# Designing an antibody Fv against a YgiT-type zinc finger protein

An aspartate stands out at this site, on a strand between an arginine and a threonine, with a phenylalanine and more acidic residues nearby. The target is a YgiT-type zinc finger protein from Bacillota, possibly just one domain of it. Every structure and binding outcome here comes from prediction, and nothing has been measured.

Target: MNGFCEKCRDTVDYNVKMIDKKKEIKGKMILYVGKEAYCAECKEEIFVPEVRDYNLRELDTAYRKVEN

Starting design: VH: QVQLVQSGAEVKKPGSSVKVSCKASGYTFTSSRINWVRQAPGQGLEWIGQIYPSSGNTNYNAKFQGRVTITVDKSTTTAYMELSSLRSEDTAVYFCAGRGPPESKLSGGYWGQGTTVTVSS VL: DIQMTQSPSSLSASVGDRVTITCKASQDIKKALAWYQQKPGKAPKFLIYYTDSLVWGVPDRFSGSGSGTDFTLTISSLQPEDFATYFCQQKYNLPKTFGQGTKLEIK

Folding the sequences together gives this model.
């Protein structure tokens, strides 16, 4: 798995961690399990579109399980 | 002082293997990748692959996948590149290269002196 | 693989001249472009990273510009030690491909 690391200014391997996340929506705390990507060299979190998209899907799924 | 010192020149027959060493000193060996690059006589530069010394993880140019193995020995701060099934087209100077952290005096990178590998029958 | 094409392939110039070398990528590489200098029988020397950031110790007469697919290395006032071959390299995707090189010769 490769992505661009802004700190390294280079394409790097990245590691994915599963992490508990929460978001408040309409006064309700929505809990979900998301992903974060970390540069294999400098260890900083990096932006990976596929990871962001995964997180958005998991948040949406968790929100739909919680009624208004 | 940062240095990458490579092993000496090699003359090899087609079908054999070569293993080039790259001894690093003057910096934290596990802090940055080591790249391998080659240059055939009168030709440009070709990226072979890289290794993350801390984990041993590698990425290879698909052109060399199956023939190249890049490794490290953390205890001797030495990287190795082994190329098998040698052909005359593999005749080149092989370089190892690293870089320091961004925005440091070492960000300009450092290169080994090169190792000439000649493949001839 | 991303192809990197340099222009010109060779160039003759005099000390004091302003020199430009271009590098074109076959696809968008953002600003992930490095420049190298190589003298005969020597390893390459890193000059510029991330399009326009000078490596520590590189003289200010060297500069880089560009983004996307079109990039330029400029030497504002050529010095005797600048006669060499120059390479660009993209670092956006693997394999990290180089341009074919530009040989800068004394006129």
């Amino acid at each position: 798995m490769n992505g661009f690391c802004e700190k390294c200014r280079d394409t790097v391997d990245y590691n994915v961690k599963m992490i508990d996340k929460k978001k408040e929506i309409k006064g309700k705390m929505i809990l979900y399990v998301g992903k974060e990507a970390y540069c294999a060299e400098c260890k900083e979190e990096i932006f990976v579109p596929e990871v962001r998209d995964y997180n958005l899907r998991e948040l949406d799924t968790a929100y739909r399980k919680v009624e208004n | 002082q940062v240095q990458l010192v490579q092993s000496g020149a090699e003359v090899k027959k087609p079908g054999s293997s070569v293993k080039v060493s790259c001894k690093a000193s003057g910096y934290t060996f596990t802090s940055s990748r080591i790249n391998w690059v080659r240059q055939a006589p009168g030709q440009g530069l070709e990226w072979i692959g890289q290794i993350y010394p801390s984990s041993g993880n590698t990425n290879y140019n698909a052109k060399f996948q199956g023939r190249v193995t890049i490794t490290v020995d953390k205890s001797t701060t030495t990287a190795y590149m082994e190329l098998s099934s040698l052909r005359s087209e593999d005749t080149a100077v092989y370089f190892c290269a690293g870089r320091g952290p961004p925005e440091s005096k070492l960000s300009g990178g450092y290169w080994g002196q090169g190792t000439t590998v000649t493949v001839s029958s | 693989d991303i192809q990197m094409t340099q222009s010109p392939s060779s160039l003759s110039a005099s000390v004091g001249d302003r020199v430009t070398i271009t590098c074109k990528a076959s696809q968008d590489i953002k600003k992930a472009l490095a420049w190298y200098q190589q003298k005969p029988g020597k390893a390459p020397k890193f000059l510029i990273y991330y399009t326009d950031s000078l490596v520590w110790g590189v003289p200010d007469r060297f500069s880089g510009s560009g983004s996307g697919t079109d990039f330029t290395l400029t030497i504002s006032s050529l010095q005797p030690e600048d006669f060499a071959t120059y390479f660009c390299q993209q670092k956006y995707n693997l394999p990290k491909t180089f341009g074919q090189g530009t040989k800068l010769e004394i006129k």

Numbering runs sequentially along each chain, without an antibody scheme. Binder residues carry VH or VL, and all others belong to the target. Each variant is built on and compared with the working design, the best so far.

## VH serine 32 to phenylalanine, VH arginine 33 to lysine, VL lysine 96 to arginine

VH Arg33, in CDR-H1, salt-bridges Asp10 and Glu41 and hydrogen-bonds to the Thr11 backbone. VH Ser32 grazes Glu41, and VL Lys96 pairs with Asp10.

The variant is predicted to weaken binding and has no reliable pose. Both charges survive, so side-chain shape may matter here.

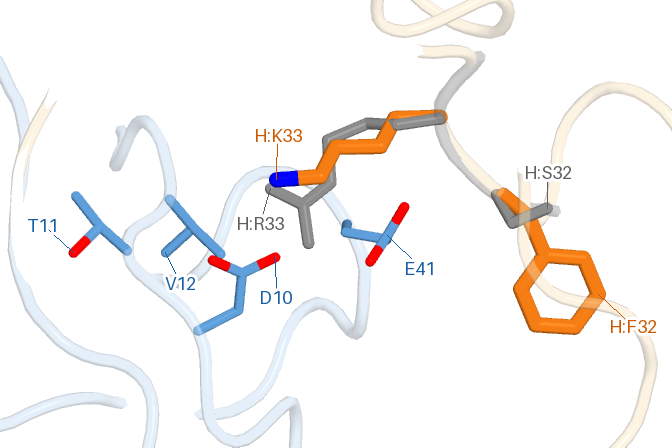
VH arginine 33 to lysine and serine 32 to phenylalanine, overlaid on the earlier pose, with old side chains gray, new ones orange and target Asp10, Thr11, Val12 and Glu41 blue. Only one of the repeated predictions is pictured each time, with dashes for its possible hydrogen bonds; the text goes by what most predictions agree on, which may be fewer bonds.

## VH arginine 33 to proline, VL leucine 94 to serine

VH Arg33 links Asp10, Thr11 and Glu41, while VL Leu94 brushes Asn2 and Thr11.

This is a poorer predicted binder, with uncertain placement. Proline cannot donate hydrogen bonds, a plausible handicap at this polar spot.

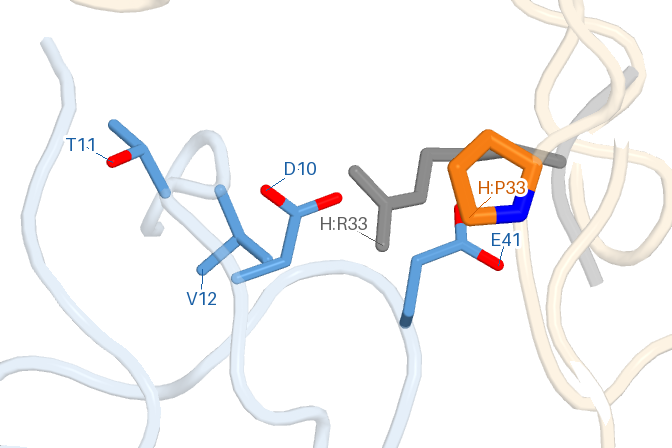
VH arginine 33 to proline, near Asp10, Thr11 and Glu41.

## VH asparagine 57 to histidine, VL tyrosine 92 to tryptophan

VH Asn57, in CDR-H2, has no steady contact. VL Tyr92, in CDR-L3, hydrogen-bonds to Thr11 through its backbone.

The pair is predicted to strengthen binding and becomes the working design. VH His57 hydrogen-bonds to Asp13, and VL Trp92 keeps the backbone bond while resting its larger ring against Phe4. Either addition could explain the gain.

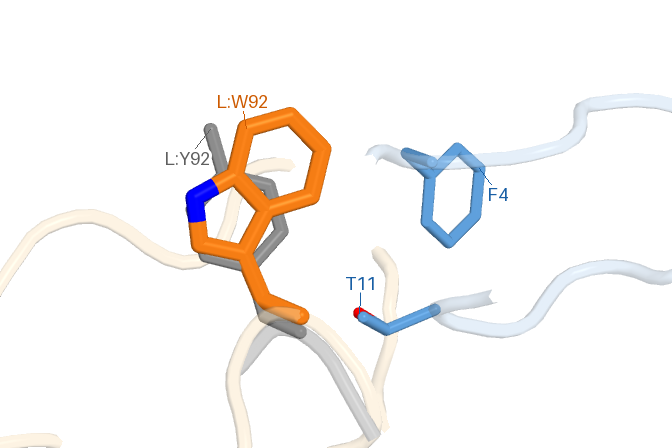
VL tyrosine 92 to tryptophan, with Phe4 and Thr11.

## VH arginine 33 to lysine, VL tyrosine 50 to asparagine, VL leucine 94 to alanine

VH Arg33 still bridges two carboxylates. VL Tyr50, in CDR-L2, lies against Phe4 and Arg9 and hydrogen-bonds to Glu6, while VL Leu94 contacts Thr11.

A much weaker binder is expected, and no convincing pose emerges. Shrinking both VL side chains probably sacrifices useful packing.

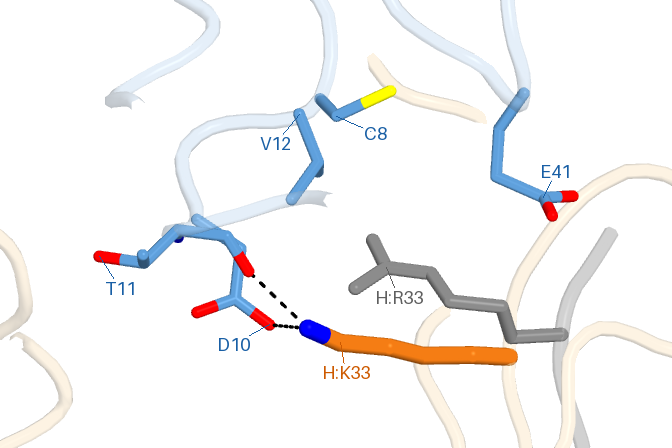
VH arginine 33 to lysine, near Cys8, Asp10, Thr11 and Glu41.

## VH serine 31 to threonine, VH asparagine 59 to lysine, VL asparagine 93 to glycine

VH Asn59 hydrogen-bonds to Asp13. VH Ser31 and VL Asn93 only skim Glu41 and Thr11, respectively.

These substitutions are predicted to weaken binding, leaving the pose unresolved. Lysine complements Asp13 in charge but may be too long to replace asparagine.

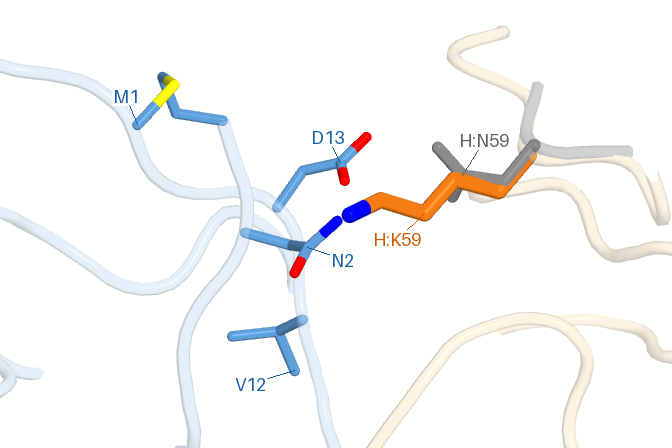
VH asparagine 59 to lysine, overlaid on the earlier pose near Asn2, Val12 and Asp13.

## VH tyrosine 52 to arginine, VH arginine 99 to tyrosine

VH Tyr52, in CDR-H2, nestles against Asp13, Ala40 and Glu41 and hydrogen-bonds to the Asp13 backbone. VH Arg99, in CDR-H3, bonds to the Cys8 backbone.

The exchange gives a poorer predicted binder. Without a dependable pose, the cause stays unclear.

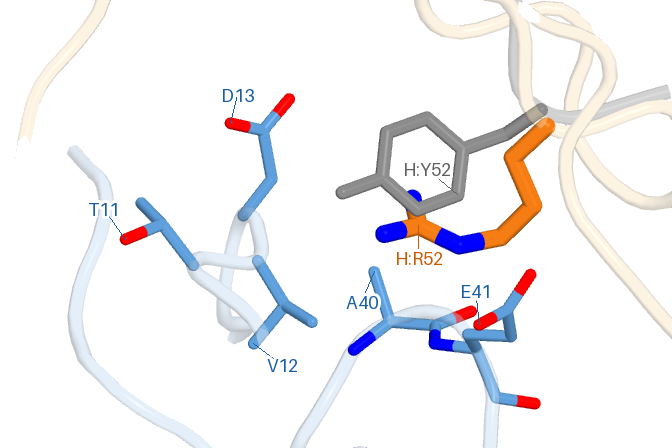
VH tyrosine 52 to arginine, overlaid on the earlier pose near Asp13, Ala40 and Glu41.

## VH tyrosine 52 to lysine, VL lysine 96 to tyrosine

VH Tyr52 sits between Asp13 and Glu41, and VL Lys96 salt-bridges Asp10.

Binding is predicted to weaken sharply, with no trustworthy pose. Tyrosine cannot supply that salt bridge, and a lysine elsewhere apparently fails to compensate.

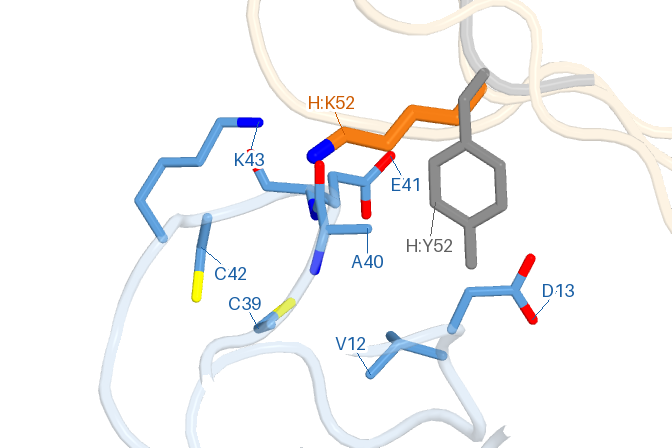
VH tyrosine 52 to lysine, overlaid on the earlier pose near Asp13, Ala40 and Glu41.

## VH tyrosine 52 to tryptophan, VH proline 102 to threonine

VH Tyr52 covers Ala40 and its acidic neighbours, while VH Pro102 lightly touches Lys7, Cys8 and Arg9.

The result is a far poorer predicted binder that cannot be placed confidently. Tryptophan may crowd the site, or losing proline may loosen CDR-H3.

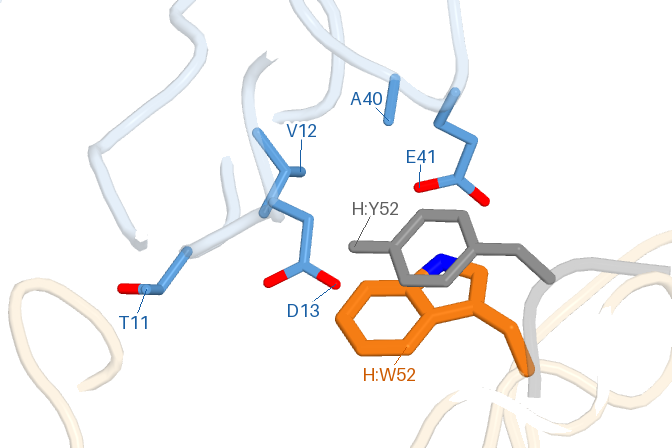
VH tyrosine 52 to tryptophan, near Asp13, Ala40 and Glu41.

## VH arginine 33 to lysine, VL tryptophan 92 to leucine

VH Arg33 engages Asp10, Thr11 and Glu41, and VL Trp92 leans on Phe4.

This variant is expected to be a weaker binder, again without a settled pose. Leucine offers Phe4 less surface, though the VH lysine, present in three losing variants, is also suspect.

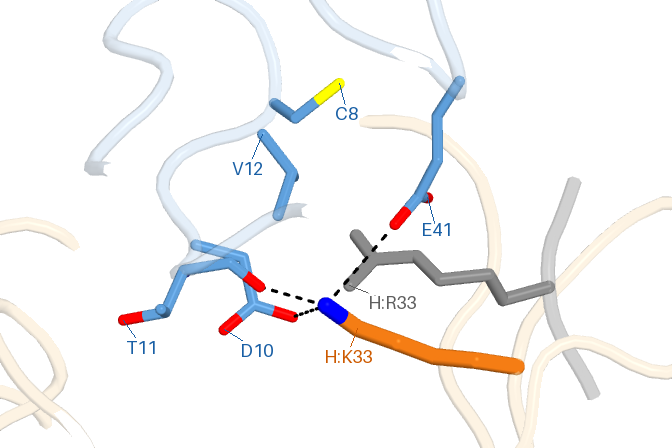
VH arginine 33 to lysine, with Cys8, Asp10, Thr11 and Glu41.

## VH arginine 33 to glutamine, VH tyrosine 52 to threonine, VH serine 107 to glycine

VH Arg33 and VH Tyr52 both press against Glu41, while VH Ser107 has no stable partner.

The combination is predicted to strengthen binding greatly and becomes the working design. VH Gln33 gives up the salt bridges but hydrogen-bonds to Glu41 and the Thr11 backbone. VH Thr52 bonds to Asp13, and VH Gly107 makes no lasting contact.

Elsewhere, VH Gln50 reaches the Thr11 backbone, VH Asn59 bonds to Asn2, and VH Arg99 settles against Cys8. Smaller polar side chains may let the strand seat more closely, but the three effects cannot be separated.

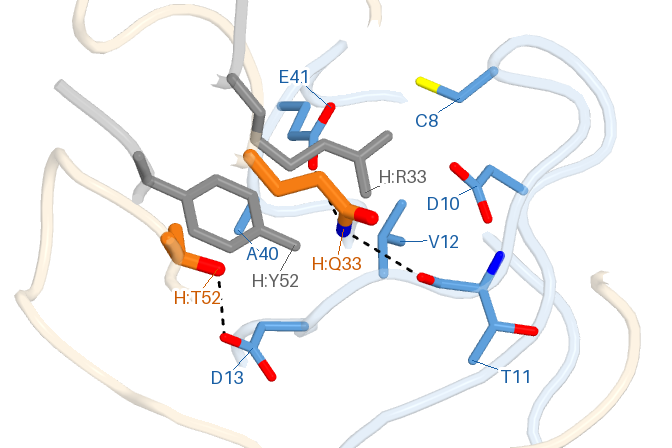
VH arginine 33 to glutamine and tyrosine 52 to threonine, with Asp10, Thr11, Asp13 and Glu41.

## VH glutamate 103 to aspartate, VH glycine 109 to glutamate

Neither CDR-H3 residue touches the target consistently.

The variant is a better predicted binder, and both substitutions are carried forward. VH Asp103 salt-bridges Lys7, VL Lys91 gains a salt bridge to Asp10, and VH Arg99 shifts its packing from Cys8 to Asp10. These gains may outweigh any repulsion from VH Glu109, which lies near the like-charged Asp10.

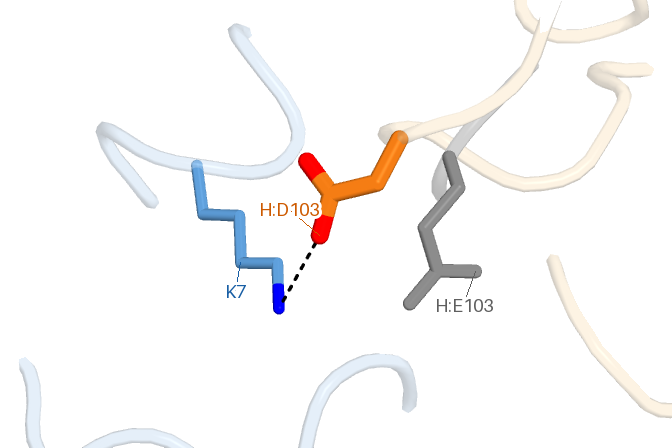
VH glutamate 103 to aspartate, with Lys7.

## VH serine 31 to asparagine, VH glutamine 33 to tyrosine

VH Ser31 grazes Glu41, while VH Gln33 hydrogen-bonds to Glu41 and the Thr11 backbone.

A far weaker binder is expected. VH Asn31 remains peripheral. VH Tyr33 contacts Val12, Asp13 and Glu41 and bonds to the Asp13 backbone, but loses both glutamine bonds, and VH Arg99 stops packing against Asp10. Broader contact seems a poor substitute for well-placed hydrogen bonds.

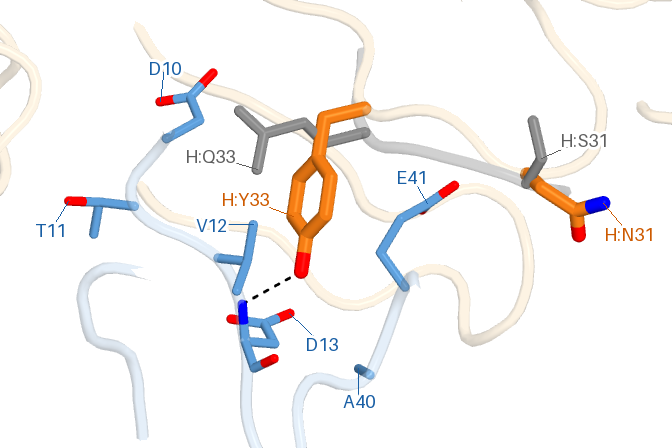
VH glutamine 33 to tyrosine and serine 31 to asparagine, near Thr11, Val12, Asp13 and Glu41.

## VH glutamine 33 to asparagine, VH histidine 57 to serine

VH Gln33 spans Thr11 and Glu41. VH His57 both packs against Asp13 and hydrogen-bonds to it.

Shortening both is predicted to weaken binding. VH Asn33 holds Glu41 but misses the Thr11 backbone, probably for lack of reach. VH Ser57 keeps the hydrogen bond without the packing, and VL Lys91 loses its salt bridge.

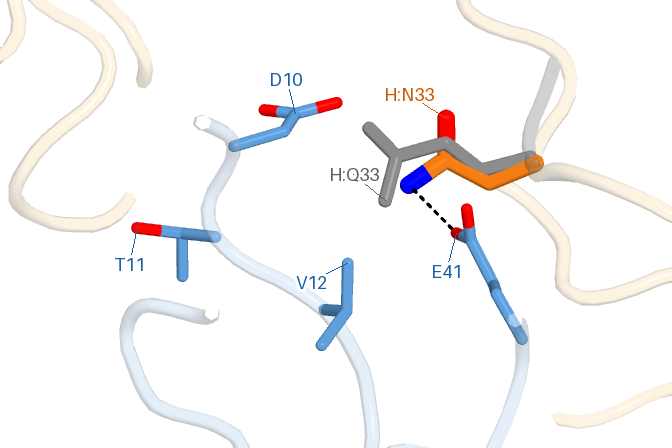
VH glutamine 33 to asparagine, near Asp10, Thr11 and Glu41.

## VH asparagine 59 to leucine, VH arginine 99 to leucine

VH Asn59 bonds to Asp13, and VH Arg99 now salt-bridges both Asp10 and Glu41.

The two leucines make a much poorer predicted binder. VH Leu59 meets Val12 and VH Leu99 meets Arg9, while nearby hydrogen bonds rearrange. Hydrocarbon side chains probably leave the three carboxylates less well satisfied.

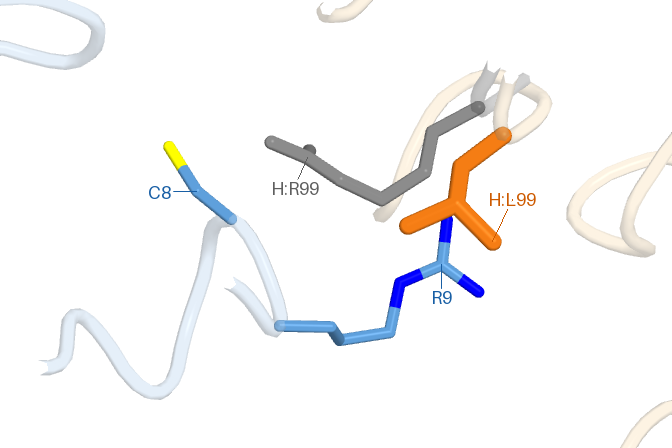
VH arginine 99 to leucine, with the old binder overlaid on the new pose near Cys8 and Arg9.

## VH glutamine 33 to tyrosine, VL lysine 91 to arginine

VH Gln33 links Thr11 and Glu41. VL Lys91, in CDR-L3, salt-bridges Asp10 and bonds to Thr11 through its backbone.

Binding is predicted to weaken substantially. VL Arg91 preserves the lysine's contacts, whereas VH Tyr33 packs against Val12 and Glu41 without hydrogen bonds, and VH Arg99 loses its Glu41 bridge. Tyrosine is the likelier cause, although it is never tested alone.

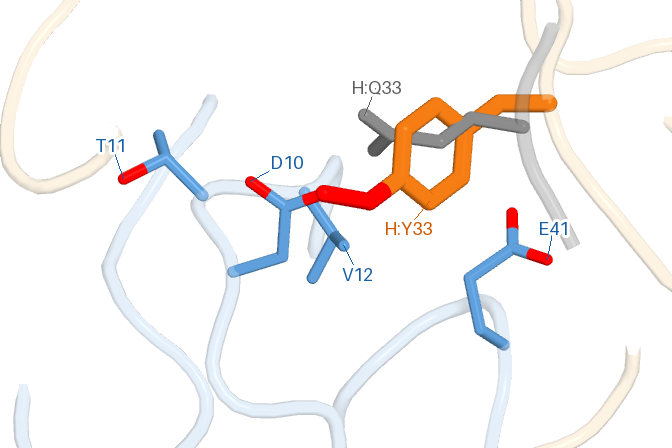
VH glutamine 33 to tyrosine, near Thr11, Val12 and Glu41.

## VH glycine 107 to lysine, VL lysine 91 to threonine

VH Gly107 has no steady contact, while VL Lys91 grips Asp10 and Thr11.

This is expected to be a much weaker binder. VH Lys107 reaches the Cys8 backbone, and VL Thr91 retains the Thr11 bonds but not the salt bridge. VH Gln33 also loses its hydrogen bond to Glu41, and VH Arg99 its bridge there, so disrupted pairing with both carboxylates may be responsible.

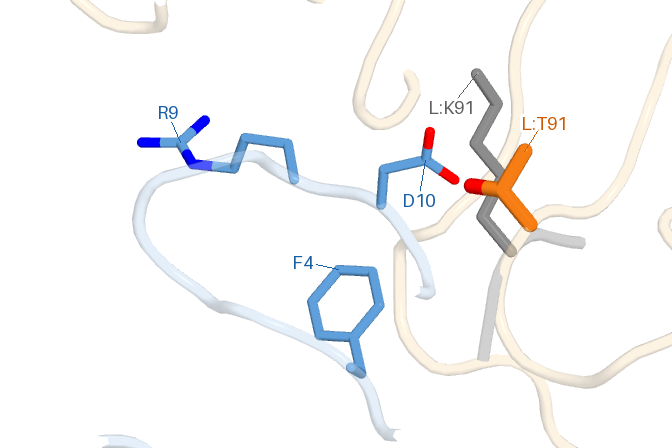
VL lysine 91 to threonine, near Phe4, Arg9 and Asp10.

## What the target wants from a binder

The best design carries VH Gln33, Thr52, His57, Asp103, Gly107 and Glu109, plus VL Trp92. It is a far better predicted binder than the start, with a moderately confident interface.

Final design: VH: QVQLVQSGAEVKKPGSSVKVSCKASGYTFTSSQINWVRQAPGQGLEWIGQITPSSGHTNYNAKFQGRVTITVDKSTTTAYMELSSLRSEDTAVYFCAGRGPPDSKLGGEYWGQGTTVTVSS VL: DIQMTQSPSSLSASVGDRVTITCKASQDIKKALAWYQQKPGKAPKFLIYYTDSLVWGVPDRFSGSGSGTDFTLTISSLQPEDFATYFCQQKWNLPKTFGQGTKLEIK

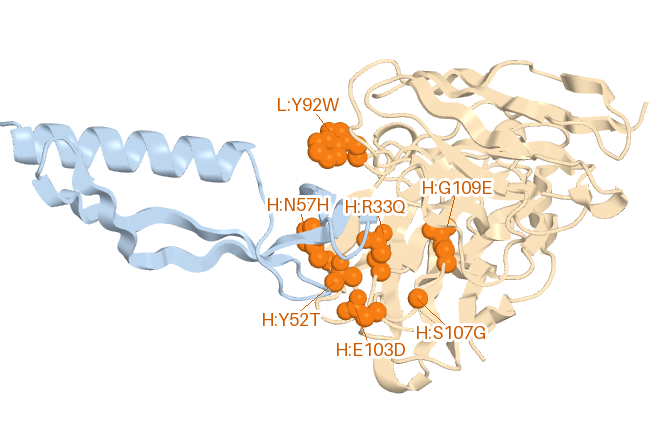
The final complex, target pale blue and binder pale orange, with side chains that differ from the start as orange spheres.

The predictions favor positive charges around Asp10, from VH Arg99, VL Lys91 and VL Lys96, with the arginine also serving Glu41. Along the strand they favor neutral hydrogen bonding: VH Gln33 spans Thr11 and Glu41, VH Gln50 and the CDR-L3 backbone hold Thr11, and VH Thr52, His57 and Asn59 surround Asp13. Aromatic VL Tyr50 and Trp92 suit Phe4, and acidic VH Asp103 suits Lys7.

They disfavor lysine, proline, tyrosine or the shorter asparagine at VH 33, long basic residues or tryptophan at VH 52, and removing the positive partners that Asp10 has in this design. Because every variant combines substitutions, these preferences remain inferences.